# Engineering a minibinder against a DUF5615 protein

One helical leucine of the target, a DUF5615 domain-containing protein from *Hymenobacter*, offered both a packing surface and a backbone hydrogen bond. The 92-residue starting minibinder met it with two helices, while pairing its own strand with a target strand.

Target sequence: MMKALCDVHLSMRLVKFLAANGVEALHANSLPHKSESTDAELSAYADQHNCVVFTKDEDFRTSYLLRRVPRKLIHIRVTNGLRDNDLVALIGRHLAELKQLDSCESFYLEINAEQLTVIMAS

Starting binder: MEYVLNELKKRPKLLKLFIKFLKKSEDDPGNFLTKDGKIFTYTDNDKTKKFQIELIEILIDYDQKDPISDEELDEAIARILNGYKIFVKPLN

Here is the predicted structure of the unmutated complex.
Amino acid sequence: MMKALCDVHLSMRLVKFLAANGVEALHANSLPHKSESTDAELSAYADQHNCVVFTKDEDFRTSYLLRRVPRKLIHIRVTNGLRDNDLVALIGRHLAELKQLDSCESFYLEINAEQLTVIMAS
Amino acid sequence: MEYVLNELKKRPKLLKLFIKFLKKSEDDPGNFLTKDGKIFTYTDNDKTKKFQIELIEILIDYDQKDPISDEELDEAIARILNGYKIFVKPLN
């Protein structure tokens, strides 16, 4: 079963949607430091529990590209401020593909309005 | 692009990587495959090139905030050149 850890900037609507669709989803507010959790704390928790990190934060992308941490990263990169309903719909349209990516040991997926971009470690 | 070129002049290793992407940077056409099937069947050379340039911009921006050691930079370049496959799927 796919496990997801959504950072503090993602809404509970996404978390609830994932949970309703067979994903074990947590929000960063569920962690000991809640909304004050650092990127390093989120990444460590995710890699320890085999979670996919969902984020809007470019610092996670940089960490993946430099160090492959967190091991599984979904980066939502929308420059025009996508509404929560539209984000949930976008994730929902591709959820089957995301679940298949979760079978890999490591990946970075970038989602924007125009394309999905996947980076795999060889 | 003028910003990227100005910053590359300061960073010979990244300039070399940038030139390498320009000269012979071609995507291998292919599929990303999981054990259960294909996820992506398309690679767009122009979009992959744009993403490769963006990877260099990420390194420049990170180096400006927190200078990257030569060893860390060598490792990052090696990952970009040898360790990553990029697949792009346009959204309908």

Nothing was measured at the bench: all structures and effects on binding were computed. Residues belong to the binder unless assigned to the target.

## 1. Ile58Phe

Ile58Phe increased predicted affinity and became the running best. In helix 3, isoleucine had touched target Arg61 and Thr62, whereas phenylalanine touched only the arginine. Aromatic rings can lie favorably against arginine, but the contacts alone did not explain the gain.

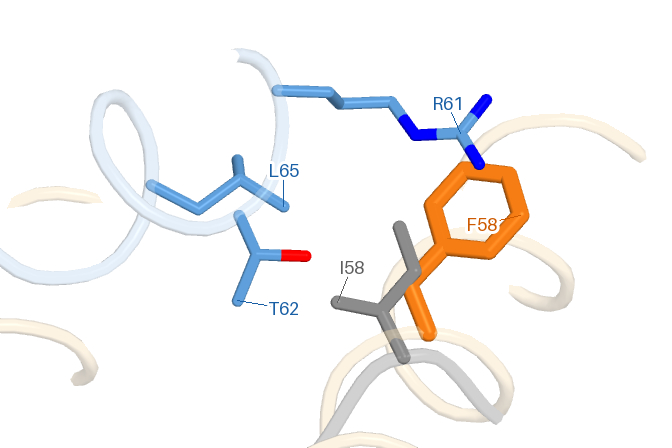
Ile58Phe beside target Arg61, Thr62 and Leu65, with the old side chain gray, the new one orange and target residues blue. Throughout, dashed lines are the polar contacts of just the one model drawn; only those that persist from model to model count as bonds in the text.

## 2. Tyr84Phe + Lys85His + Ile86Asn + Pro90Val

This variant ranked lower than the running best. Along the strand, position 84 lost its hydrogen bond to the target Tyr64 backbone, position 85 its pairing with target Met120, and position 86 its packing against target Ile119. The strand probably sat less securely, though no single mutation could be blamed.

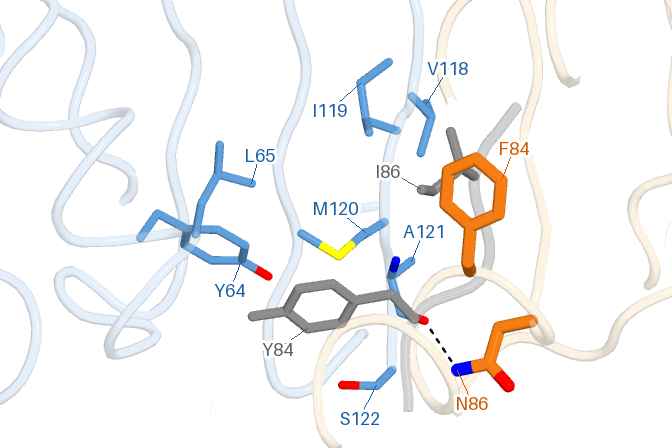
Tyr84Phe and Ile86Asn near target Tyr64, Ile119 and Met120.

## 3. Phe58Leu + Leu59Phe + Tyr84Phe + Lys85Arg

Together these mutations were predicted to be harmful. Phe59 and Arg85 added contacts, but Leu58 only grazed target Arg61, and Phe84, lacking a hydroxyl, let go of target Tyr64 and Arg68. The losses apparently outweighed the gains.

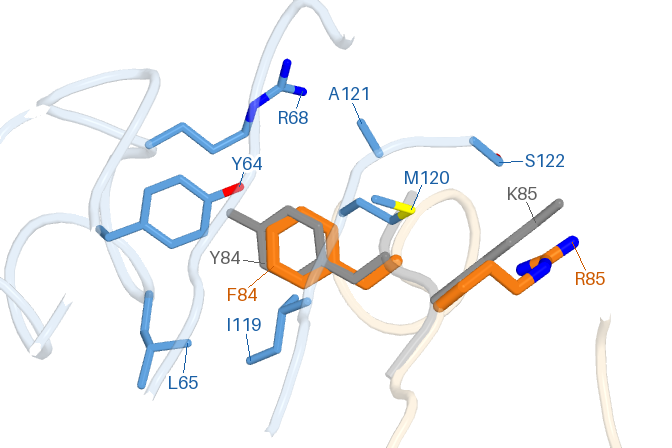
Tyr84Phe and Lys85Arg with target Tyr64, Arg68 and Ser122.

## 4. Ile39Val + Phe58Tyr + Leu59Gln + Leu91Lys

Predicted affinity decreased sharply, and the variant could not be placed reliably. Leu59 had rested against target Leu66, and Leu91 against target His94 and Leu116, among others. Polar replacements plausibly suited these sites poorly.

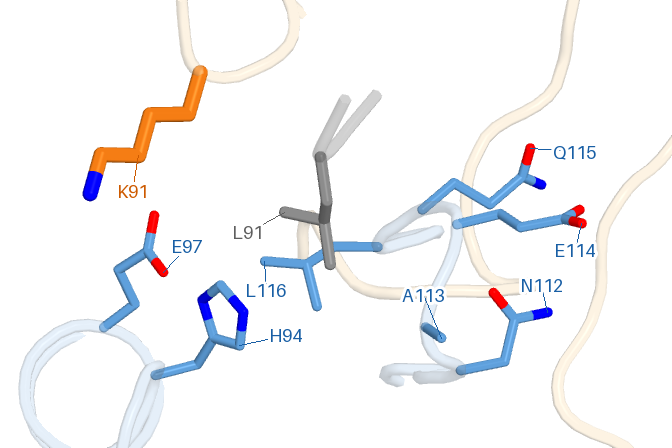
Leu91Lys, overlaid on the earlier pose, near target His94, Glu114 and Leu116.

## 5. Tyr62Asp + Ala76Phe + Lys89Leu + Leu91Ile

This combination ranked lower. Asp62 gave up the tyrosine's contacts with target Thr62 and Leu66, uncharged Leu89 lost the salt bridge to target Glu97, and Ile91 lost a backbone hydrogen bond to target Glu114. Phe76, like alanine, touched target Leu66.

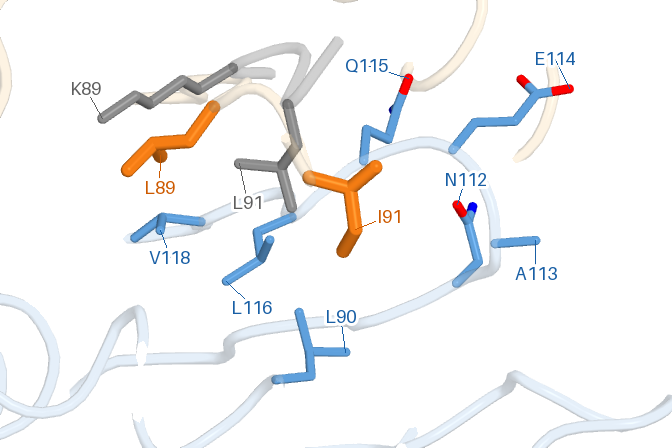
Leu91Ile and Lys89Leu beside target Leu90, Glu114 and Leu116.

## 6. Phe87Gln

Phe87Gln decreased predicted affinity. This strand position kept its backbone pairing with target Val118, while Tyr84 lost its hydrogen bond to target Tyr64. The local contacts offered no clear cause.

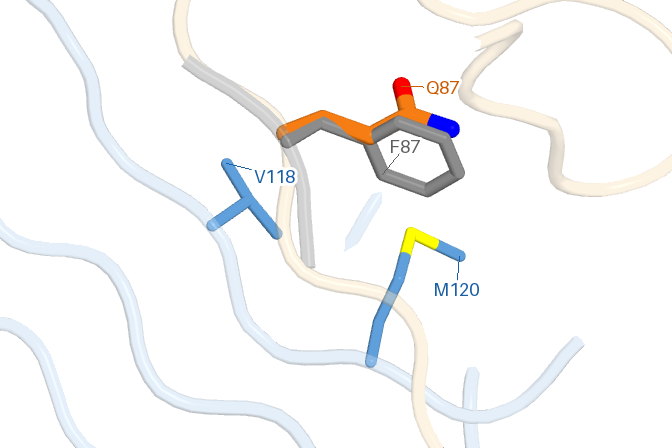
Phe87Gln opposite target Val118 and Met120.

## 7. Phe40Leu

The loop mutation Phe40Leu was predicted to be harmful. Phenylalanine had spanned target Leu101 and Val118, whereas leucine met target Gln100 instead. The smaller side chain probably could not cover this hydrophobic patch between helix and strand.

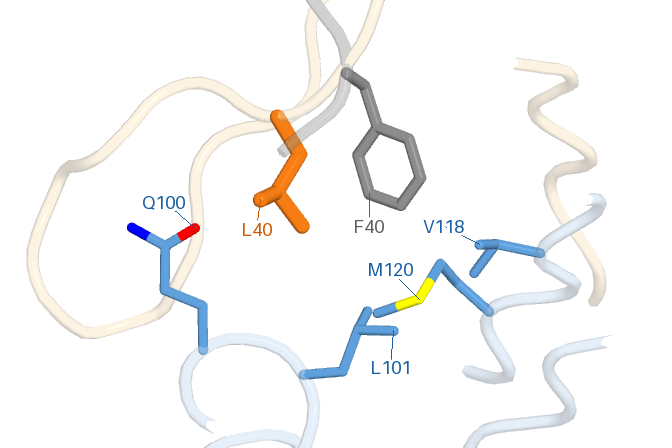
Phe40Leu among target Gln100, Leu101 and Val118.

## 8. Phe87Arg

Phe87Arg was predicted to be harmless, but brought no gain and was not kept. Arginine preserved the backbone bond to target Val118 and also lay against that residue, perhaps using its long aliphatic stem.

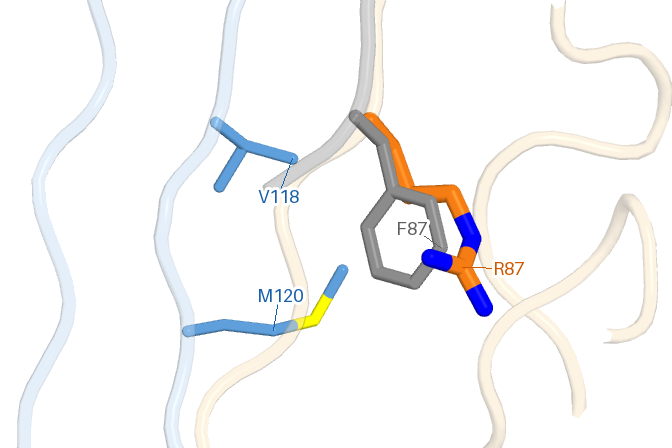
Phe87Arg opposite target Val118 and Met120.

## 9. Gly83Glu

With Gly83Glu, predicted affinity increased greatly, and the mutation joined Ile58Phe in the running best. At the end of helix 4, glycine had offered only a backbone hydrogen bond to target Ser122. Glutamate still bonded to that serine and added a salt bridge to target Arg68, which also gained a hydrogen bond with Tyr84. An acid likely suited this arginine-bearing stretch of the target.

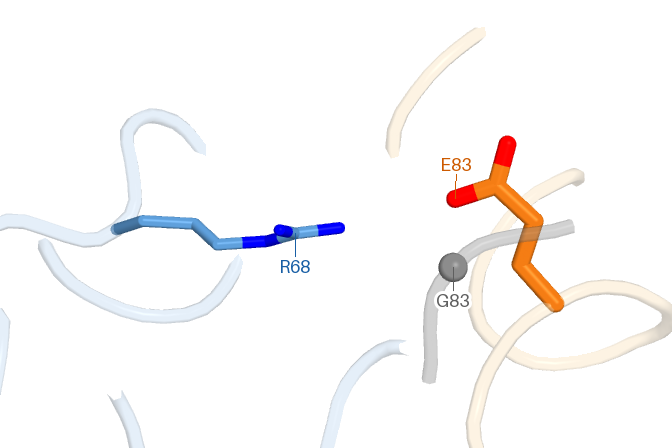
Gly83Glu beside target Arg68.

## 10. Glu72Ala + Arg79Lys + Glu83Met + Lys89Leu

This variant ranked far lower, with no trustworthy binding geometry. It removed the salt-bridge partners of target Arg67, Arg68 and Glu97, and replaced Arg79, which had bonded to the backbone of target Leu65 and Leu66. Lost charge pairing was a likely cause.

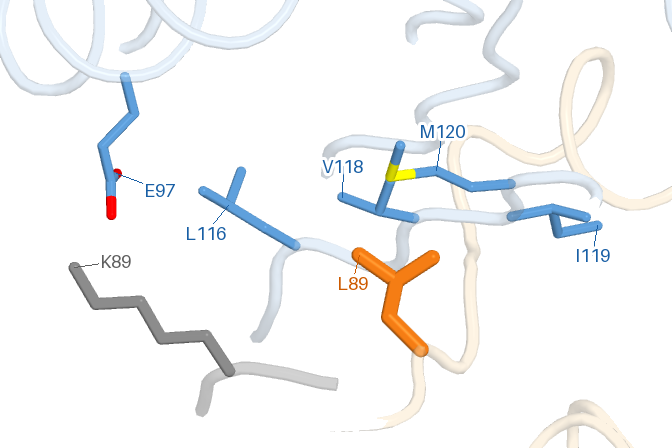
Lys89Leu, overlaid on the earlier pose, near target Glu97 and Leu116.

## 11. Gly37Ser + Thr43Tyr + Ile86Val + Val88Thr

The set was predicted to be helpful, and all four mutations entered the running best. Where valine had only packed, Thr88 hydrogen-bonded to target Gln115, Thr117 and the Leu116 backbone. Threonine keeps valine's strand-favoring branched shape while adding a hydroxyl.

In the loop, Ser37 gained a hydrogen bond to target Gln100, while Tyr43 made no lasting contact. Val86 still touched target Ile119. The new bonds may explain the gain, but no mutation was tested alone.

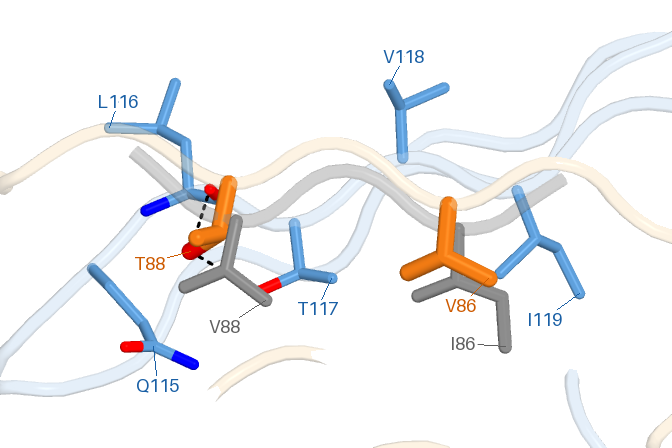
Val88Thr and Ile86Val along target Gln115, Thr117 and Ile119.

## 12. Phe51Lys

Predicted affinity decreased with Phe51Lys. From helix 3, the ring had covered target Glu110, Thr117 and Ile119. Lysine formed a salt bridge with the glutamate, but left the isoleucine and brought positive charge near target Arg61 and Arg77. Repulsion and lost packing probably cost more than the bridge returned.

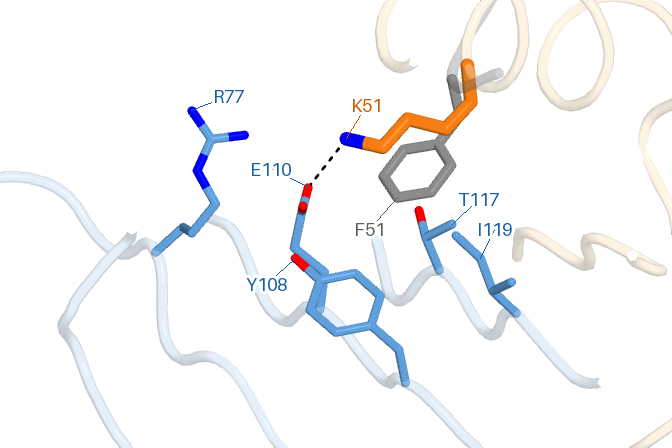
Phe51Lys among target Arg77, Glu110 and Ile119.

## 13. Phe87Leu

Phe87Leu left predicted affinity essentially unchanged, so phenylalanine stayed. Leucine retained the backbone bond to target Val118 without packing against it. That packing therefore seemed dispensable, leaving glutamine's earlier penalty unexplained.

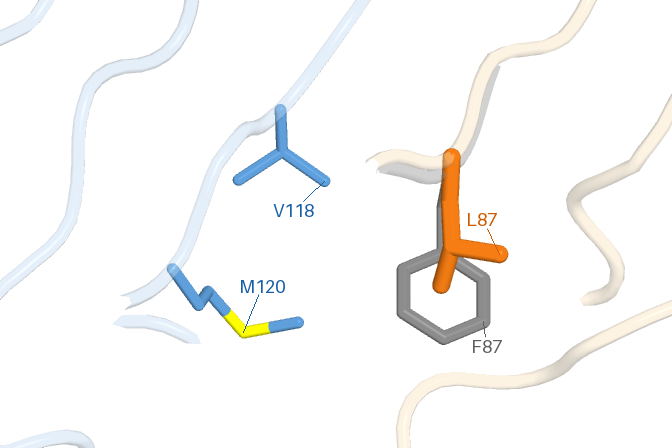
Phe87Leu opposite target Val118 and Met120.

## 14. Tyr62Asp

On its own, Tyr62Asp ranked lower. Tyrosine had reached from helix 3 to target Thr62, whereas aspartate made no stable contact. The short, charged side chain was presumably a poor substitute for the ring's surface.

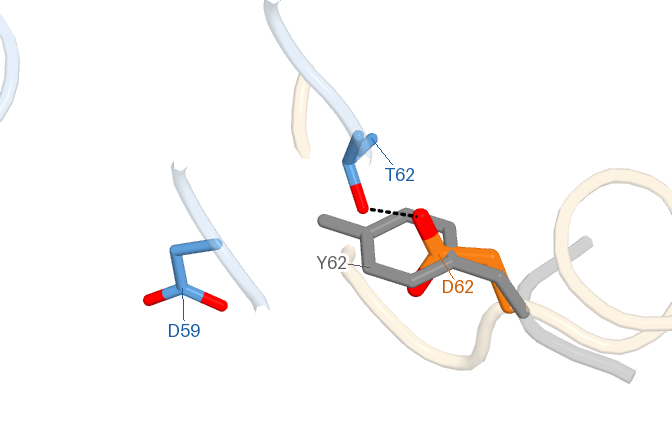
Tyr62Asp near target Asp59 and Thr62.

## 15. Glu83Lys

Glu83Lys was predicted to be very harmful, and no reliable complex emerged. Repulsion from target Arg68 would fit glutamate's earlier benefit. However, Glu83 in the running best now showed only backbone bonds to target Ser122, so that explanation remained tentative.

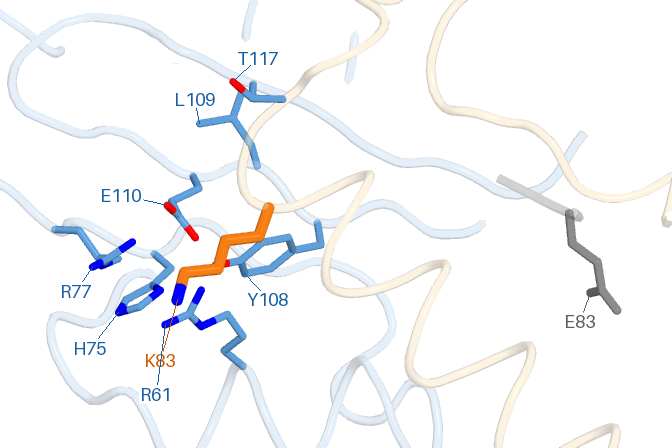
Glu83Lys, overlaid on the earlier pose, with target Arg61, Arg77 and Glu110.

## 16. Phe32Asn + Lys38Leu + Leu55Val + Phe58Leu

These mutations decreased predicted affinity steeply. Asn32 lost the ring's contact with target Met120. Phe58 had by now settled against target Glu58, Arg61, Thr62 and Leu65, but leucine merely brushed that helix. Val55 still met target Leu65, and position 38 stayed out of contact. Losing two aromatic rings was a plausible cause, though neither change was isolated.

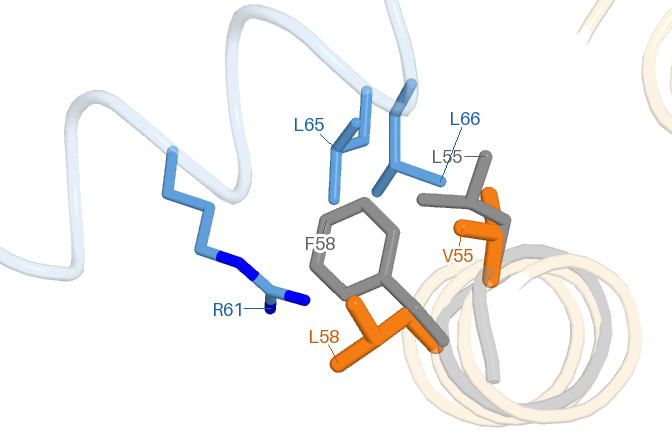
Phe58Leu and Leu55Val near target Arg61, Leu65 and Leu66, with the old binder overlaid on the new pose.

## The resulting design

Variant 11 was the overall best and ranked far higher than the start, carrying Gly37Ser + Thr43Tyr + Ile58Phe + Gly83Glu + Ile86Val + Val88Thr.

Final binder: MEYVLNELKKRPKLLKLFIKFLKKSEDDPGNFLTKDSKIFTYYDNDKTKKFQIELIEFLIDYDQKDPISDEELDEAIARILNEYKVFTKPLN

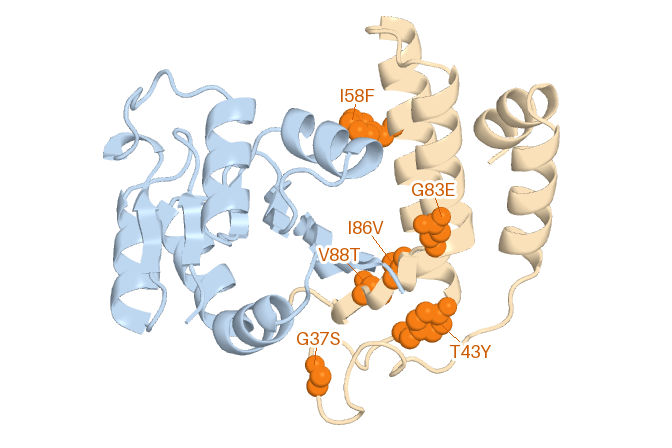
The final complex, with the target pale blue, the binder pale orange and side chains that differ from the start as orange spheres.

## What this target wants

The predictions favored a binder strand paired along target Leu116, Val118 and Met120, supported by phenylalanines at 40, 51 and 58 and tyrosine at 62. Glutamate at 83, near target Arg68, gave the largest predicted single gain.

Combined mutations suggested, less directly, keeping hydrophobic Phe32, Leu59 and Leu91, hydroxyl-bearing Ser37, Tyr84 and Thr88, and Arg79 for bonding to the target backbone. They likewise supported Glu72 and Lys89 opposite target Arg67 and Glu97.

Position 87 tolerated arginine or leucine, though not glutamine. The predictions disfavored shrinking the other interface aromatics, disrupting strand pairing, removing salt bridges, and placing lysine at 51 or 83, near the target's arginines.